User: What surface of the target does this nanobody cover?

Advisor: A mostly helical patch, with adjoining loops, on the bifunctional (p)ppGpp synthetase/guanosine-3',5'-bis(diphosphate) 3'-pyrophosphohydrolase. All structures and binding effects here are computed, not measured.

User: These are the sequences, numbered sequentially rather than by an antibody scheme.

Target: MSTLERAIVVATRAHEGQYDKGGAAYILHPLRVMMQVSTPEQRIVAVLHDVIEDTPLTLSDLAREGFTLKILAALLALSRRDGESYEDFVVRLGCDPLARTVKMADLADNSDLSRIACPGPADLARLARYRQASAYLQALA

Starting binder, our first reference: QVQLVESGGGLVQAGGSLRLSCAASGFTFSDAILYWYRQAPGKEREWVAAIYIGTGSTEYADSVKGRFTISRDNAKNTVYLQMNSLKPEDTAVYYCYVVTYGRYWGQGTQVTVSA

Predicted starting complex, target first:
């Protein structure tokens, strides 16, 4: 029941009408992240990784779709809490091997300078944080 | 502070039943996934059952399927493991393990199944 195809359908419907800063459909980001990872479980987590944070769907909604508890645990790890520092978030998600693998692909996609036309100080600070997070997670692997 | 208090262990004869409890506090119970693990002497810790608290969705290890039932009582912030048709190979320390925004182990409760 829980398949990669179903995950793509769920993510596409949930992100419908959302756009990135450059005006592209937001769903393209989770799809690129999905293509950067290799196992079916990794790809399901990758394509769904922003659904809880950026859409009205809940972890309970995803459970009702029939995704496994391992997938749900990874998605929970990838969801930043209110009031959680970015550093604490990265340390926490790093404890889940599935979440860690997907987050490294997510960070790689978010760090692609070719999609940032004129980076300002906020963009450069964000990129520095992403590089620090990626280095931390890579050292755990 | 997350606290996990297991109870309900003890000595039981083969074919008997026990119900384990894991009373939980210090986190949003509905956002948690709770696992039961067990560890027999000289063996590695093994997964037994899991429940997503939010929907009650459950998964079981093949060795216990049909004999054990995991359930929840959201009013008491408690998860149960009903263990029926117990066998001597079910003898172990049983641990509750909670995945929420963090990962937490209980102290364990001994289950001993006599022949």
């Amino acid at each position: 029941m829980s398949t990669l195809e179903r995950a793509i359908v769920v993510a596409t419907r949930a992100h419908e009408g959302q756009y990135d800063k450059g005006g592209a459909a937001y769903i393209l980001h989770p799809l690129r992240v999905m293509m950067q990872v290799s196992t079916p479980e990794q790809r399901i987590v990758a394509v769904l990784h922003d659904v809880i944070e950026d859409t009205p769907l809940t972890l309970s909604d995803l459970a009702r779709e029939g995704f496994t508890l391992k997938i749900l645990a990874a998605l929970l790890a990838l969801s930043r809490r209110d009031g959680e520092s970015y550093e604490d978030f990265v340390v926490r998600l790093g404890c889940d091997p599935l979440a860690r693998t997907v987050k490294m692909a997510d960070l790689a996609d978010n760090s692609d300078l070719s999609r940032i036309a004129c980076p300002g100080p906020a963009d450069l600070a964000r990129l520095a944080r992403y590089r620090q997070a990626s280095a931390y997670l890579q050292a755990l692997a | 502070q997350v606290q996990l208090v297991e109870s309900g262990g003890g000595l039981v004869q083969a074919g008997g039943s026990l119900r384990l409890s894991c009373a939980a506090s210090g986190f949003t119970f509905s956002d948690a996934i709770l696992y039961w693990y067990r560890q027999a002497p000289g063996k590695e810790r093994e997964w037994v059952a899991a429940i997503y608290i939010g929907t009650g969705s459950t998964e079981y290890a093949d060795s216990v399927k049909g004999r054990f039932t995991i359930s929840r009582d959201n009013a008491k912030n408690t998860v149960y493991l009903q263990m029926n048709s117990l066998k001597p190979e079910d003898t172990a320390v049983y641990y509750c393990y909670v995945v929420t925004y963090g990962r937490y182990w209980g102290q364990g409760t001994q289950v001993t199944v006599s022949a």

The binder's Tyr101, in CDR3, rests against target Leu76, Arg81 and Arg92, and its backbone hydrogen-bonds to Arg92. How would Tyr101Gly change the interaction?

Advisor: It would greatly weaken predicted binding, leaving no reliable placement. Glycine probably leaves those residues uncovered and loosens the loop.

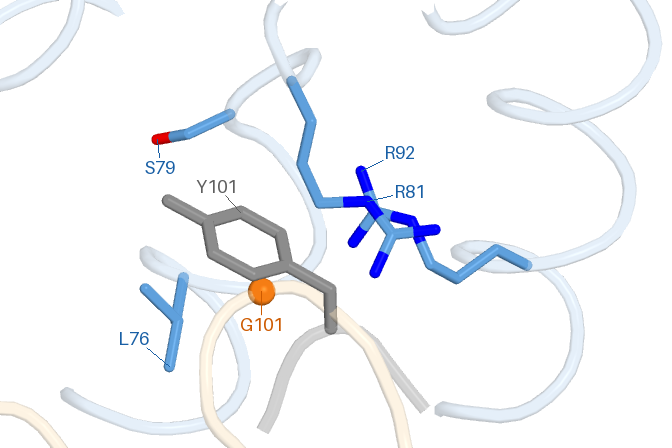
Tyr101Gly beside target Leu76, Arg81 and Arg92, with the old side chain gray, the new orange and the target blue. These views use one predicted model apiece and draw its polar contacts as dashes; the text goes by what most predictions agree on, which may be fewer bonds.

User: Binder Tyr35, by CDR1, grazes target Leu69 and Ala73. Does binding get worse or better with Tyr35Asp?

Advisor: Much worse, most likely, with no dependable complex. A charge may be costly beside these nonpolar residues.

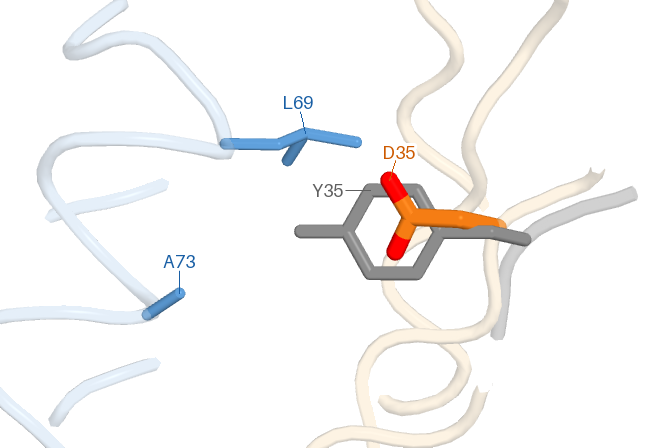
Tyr35Asp near target Leu69 and Ala73.

User: Binder Thr55, in CDR2, meets target Ser60, Ala63 and Arg64. What does Thr55Val do?

Advisor: Improvement, as predicted. Valine keeps Ser60 and Arg64, though not Ala63. Swapping a hydroxyl for a methyl may suit a spot where threonine makes no hydrogen bond to the target. This becomes the reference.

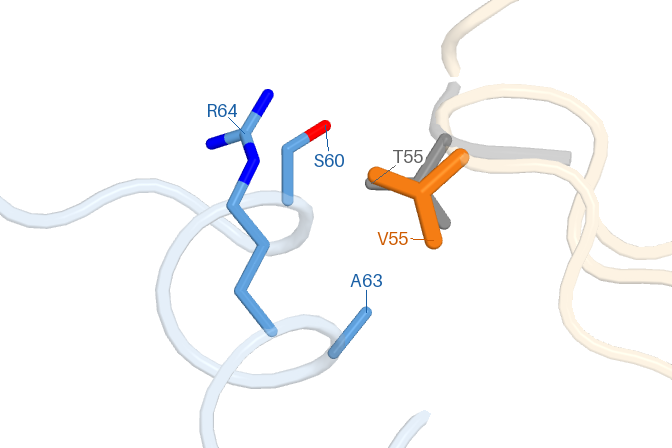
Thr55Val against target Ser60, Ala63 and Arg64.

User: Binder Phe29, in CDR1, has no consistent target contact. Does Phe29Asp bind more tightly than the reference?

Advisor: Yes, much more tightly in the prediction. Aspartate forms a salt bridge with target Arg81, the likely reason. Binder Asp31 also gains contact with target Leu59, while binder Tyr101 loses its backbone hydrogen bond. The replacement carries forward.

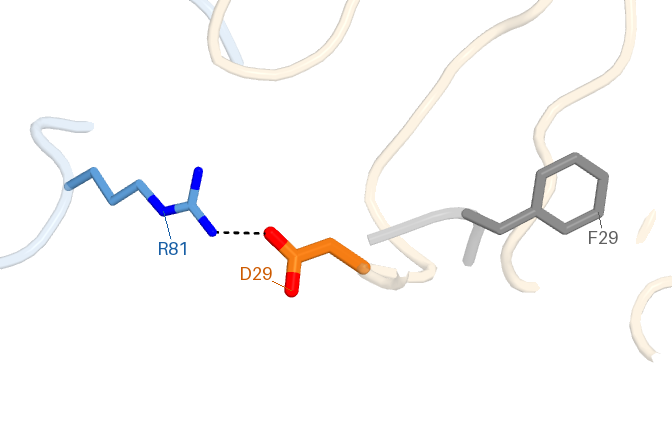
Phe29Asp by target Arg81, with the two binders superimposed.

User: What would Asp31Trp do to that CDR1 contact with target Leu59, and to binding?

Advisor: It would sharply weaken modelled binding, and the nanobody's position becomes uncertain. Tryptophan may be too bulky here.

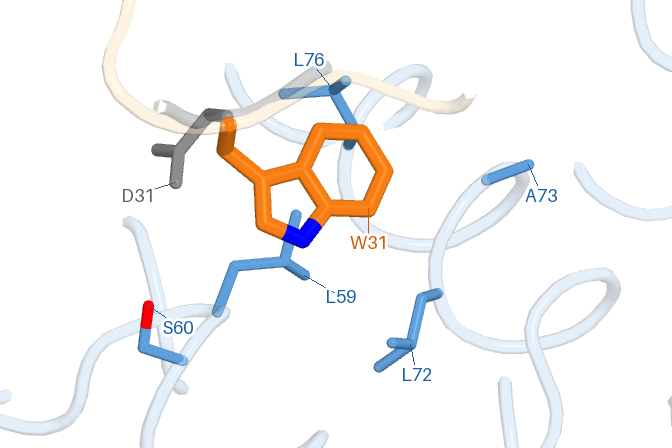
Asp31Trp overlaid on the reference complex near target Leu59, Leu72 and Leu76.

User: In CDR2, binder Thr58 makes no lasting contact, while Glu59 touches target Thr68 and Leu69, hydrogen-bonding to Leu69's backbone. Binder Tyr101 covers its usual patch, and Arg103 touches target Cys95 and pairs with Asp96. Is Thr58Val/Glu59Met/Tyr101Phe/Arg103Lys worse or better?

Advisor: Far worse, most likely, with no trustworthy arrangement. Methionine cannot reproduce glutamate's hydrogen bond, but no single replacement can be blamed.

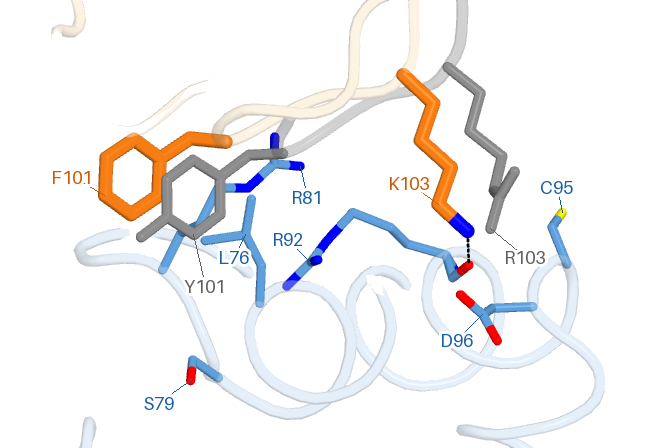
Tyr101Phe and Arg103Lys near target Arg81, Arg92 and Asp96.

User: Binder Ser57, in CDR2, brushes target Ala63 and Leu69. In CDR3, Val99 brushes Leu76, Thr100 brushes Leu76 and Arg92, and Arg103 pairs with Asp96. A verdict on Ser57Ala/Val99Tyr/Thr100Ser/Arg103Thr?

Advisor: Improvement, by computation. Tyr99 lies against target Ala73 and hydrogen-bonds to its backbone and to Asp96. Ala57 and Ser100 make only glancing contacts, and Thr103 none that persists. The new bonds may offset the lost salt bridge, though the credit cannot be divided. All four enter the reference.

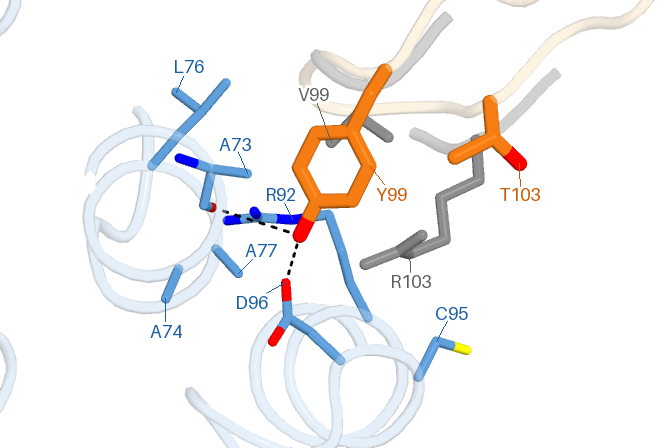
Val99Tyr and Arg103Thr near target Ala73, Cys95 and Asp96.

User: Binder Gly54, in CDR2, skims target Ser60. Does Gly54Asn bind more tightly?

Advisor: No, predicted binding is essentially unchanged. Asparagine also only skims Ser60, and added contacts, from binder Asp31 to target Leu76 and binder Val55 to target Ala63, bring no clear benefit. Glycine stays.

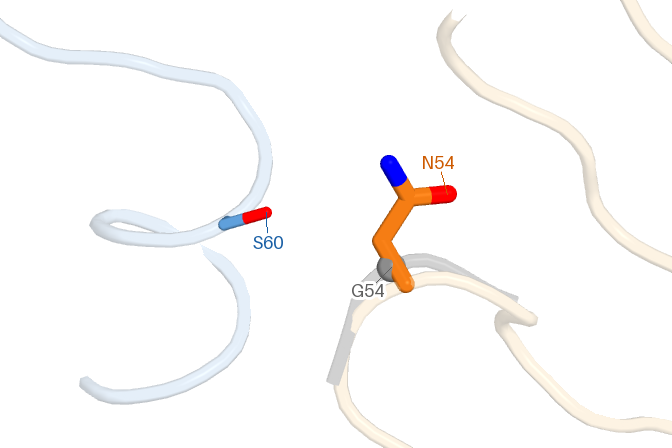
Gly54Asn beside target Ser60.

User: Binder Tyr35 and Ala50 lightly touch target Leu69, and Tyr99 bonds to Ala73 and Asp96. Binder Tyr52, in CDR2, nestles among target Leu59, Ser60, Ala63 and Leu72, hydrogen-bonding to Ser60's side chain and backbone. How would Tyr35Lys/Ala50Phe/Tyr52Phe/Tyr99Phe change the interaction?

Advisor: It would weaken it severely in the model, which settles on no clear complex. Two bonding hydroxyls vanish while charge and bulk arrive near Leu69, and any of these could be responsible.

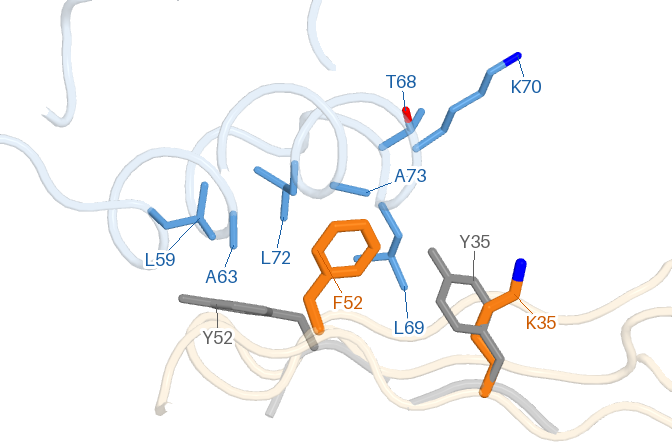
Tyr52Phe and Tyr35Lys overlaid on the reference complex near target Leu59, Leu69 and Leu72.

User: Is binding worse or better with Tyr52Trp alone, in that niche around target Ser60?

Advisor: Much worse, most likely, and the placement is unreliable. Tryptophan is aromatic but larger, and probably cannot reproduce tyrosine's fit or hydrogen bonds.

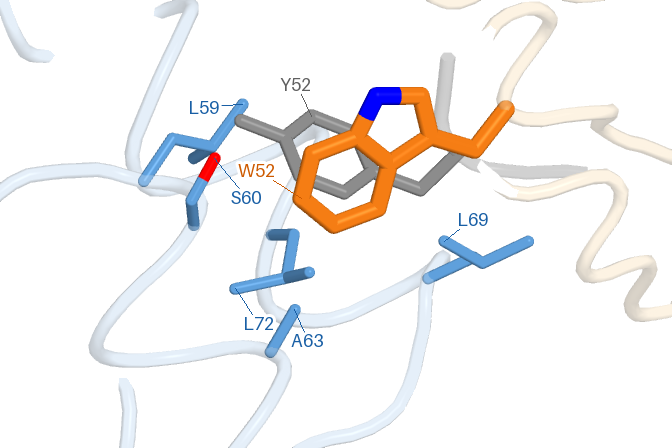
Tyr52Trp among target Leu59, Ser60, Ala63 and Leu72.

User: And a verdict on Tyr52Ile, at the same site?

Advisor: Decline, predicted to be steep, without a convincing complex. Isoleucine has no hydroxyl for Ser60 and may be too short to fill the niche.

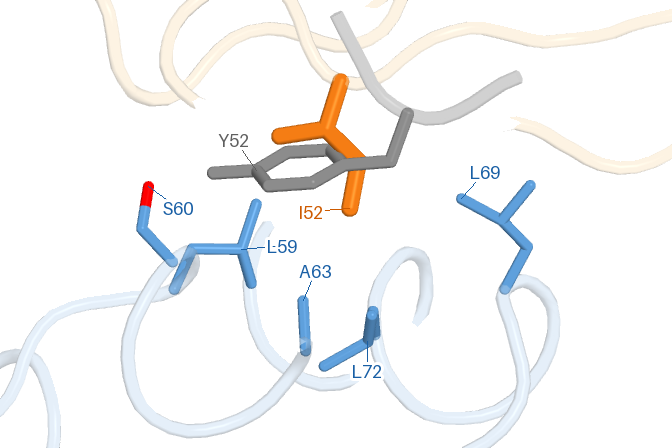
Tyr52Ile among target Leu59, Ser60, Ala63 and Leu72.

User: Binder Val55 sits against target Ser60 and Arg64. Does Val55Tyr bind more tightly?

Advisor: No, computed binding is weaker. Tyrosine touches Ala63 and Arg64 but loses Ser60, suggesting that a compact side chain fits this helix better.

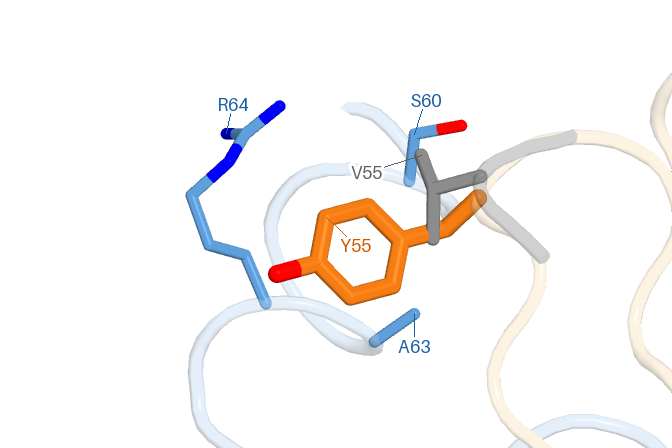
Val55Tyr against target Ser60, Ala63 and Arg64.

User: Binder Glu59 touches target Thr68 and bonds to Leu69's backbone. How would Glu59Ile change the interaction?

Advisor: It would greatly weaken predicted binding, leaving the nanobody without a definite position. Isoleucine cannot accept a hydrogen bond, which apparently matters more than a nonpolar match to Leu69.

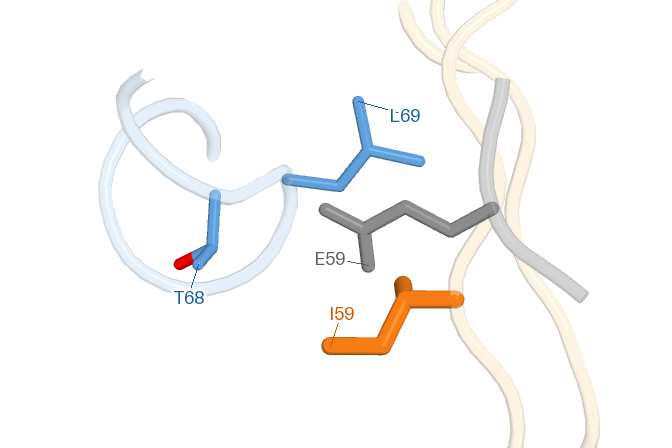
Glu59Ile beside target Thr68 and Leu69.

User: Binder Ile33, in CDR1, contacts target Leu69, Leu72 and Ala73. Binder Glu59 bonds to Leu69, Ser100 grazes Leu76, and Tyr101 covers Leu76, Arg81 and Arg92. Worse or better with Ile33Asn/Glu59Phe/Ser100Trp/Tyr101His?

Advisor: Far worse, most likely, with no credible complex. A nonpolar contact turns polar, a hydrogen-bond acceptor disappears and CDR3 is reshaped, but their effects cannot be separated.

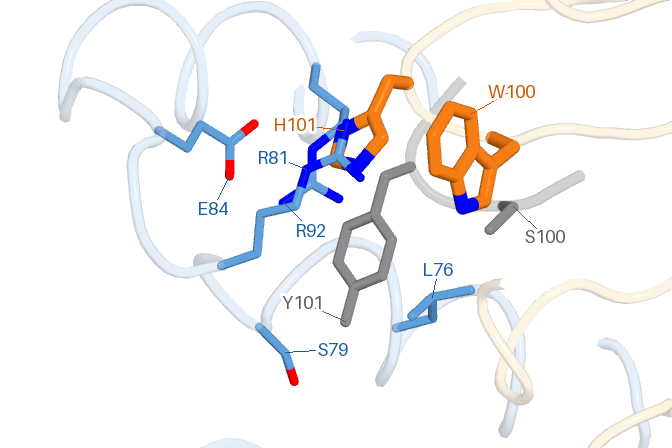
Tyr101His and Ser100Trp overlaid on the reference complex near target Leu76, Arg81 and Arg92.

User: Binder Tyr99 links target Ala73 and Asp96. What does Tyr99Leu do?

Advisor: Decline, in the prediction. Leucine still touches Ala73 but makes neither hydrogen bond, so those bonds probably contribute.

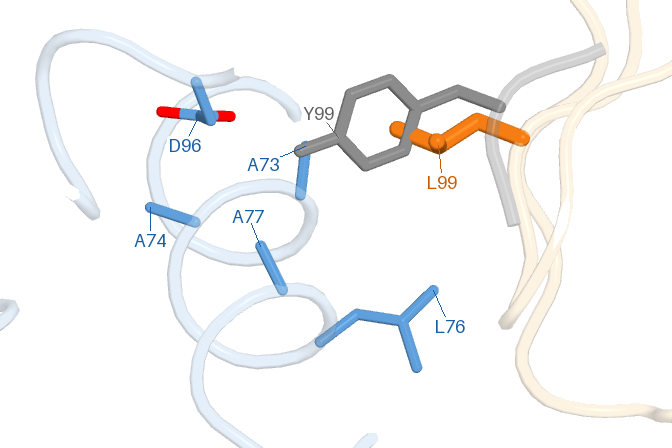
Tyr99Leu near target Ala73 and Asp96.

User: Binder Tyr52 bonds to target Ser60 between Leu59 and Leu72. Does Tyr52Leu bind more tightly?

Advisor: No, modelled binding is far weaker, and no arrangement is dependable. As with isoleucine, nonpolar character seems insufficient without tyrosine's shape and hydroxyl.

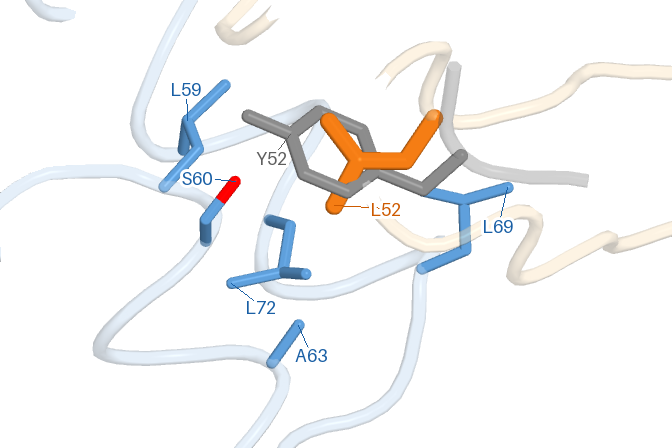
Tyr52Leu among target Leu59, Ser60, Ala63 and Leu72.

User: Binder Tyr101 lies against target Leu76, Arg81 and Arg92. How would Tyr101Met change the interaction?

Advisor: It would sharply weaken computed binding, with the complex left uncertain. A flexible chain probably cannot replace a broad ring beside the arginines.

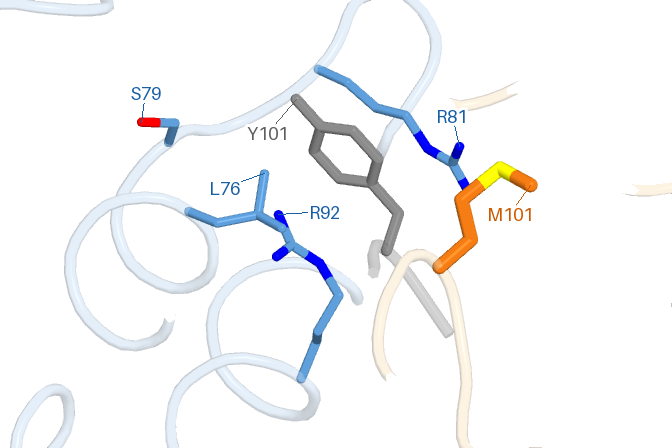
Tyr101Met overlaid on the reference complex near target Leu76, Arg81 and Arg92.

User: Which design comes out best overall?

Advisor: The one carrying Phe29Asp/Thr55Val/Ser57Ala/Val99Tyr/Thr100Ser/Arg103Thr. It is predicted to bind far better than the starting nanobody, with a confidently modelled interface.

Its sequence: QVQLVESGGGLVQAGGSLRLSCAASGFTDSDAILYWYRQAPGKEREWVAAIYIGVGATEYADSVKGRFTISRDNAKNTVYLQMNSLKPEDTAVYYCYVYSYGTYWGQGTQVTVSA

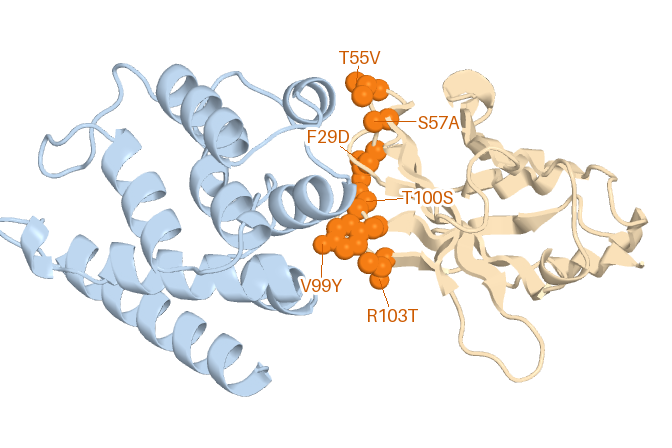
The final complex, with the target pale blue, the binder pale orange and the side chains that differ from the start as orange spheres.

User: What does this target want from a binder?

Advisor: The predictions favor nonpolar contact with its helices, secured by well-placed polar groups. On the binder, that means tyrosine at 52 for target Ser60 and the nearby leucines, at 99 for Ala73 and Asp96, and at 101 for Leu76, Arg81 and Arg92. They also favor aspartate at binder position 29 for target Arg81, glutamate at 59 for Leu69's backbone, and compact valine at 55. Binder Ile33 covers the target's nonpolar center, though it is never varied alone.

They disfavor charge at binder position 35, large rings at 31 and 55, and trading the interface tyrosines or Glu59 for nonpolar side chains.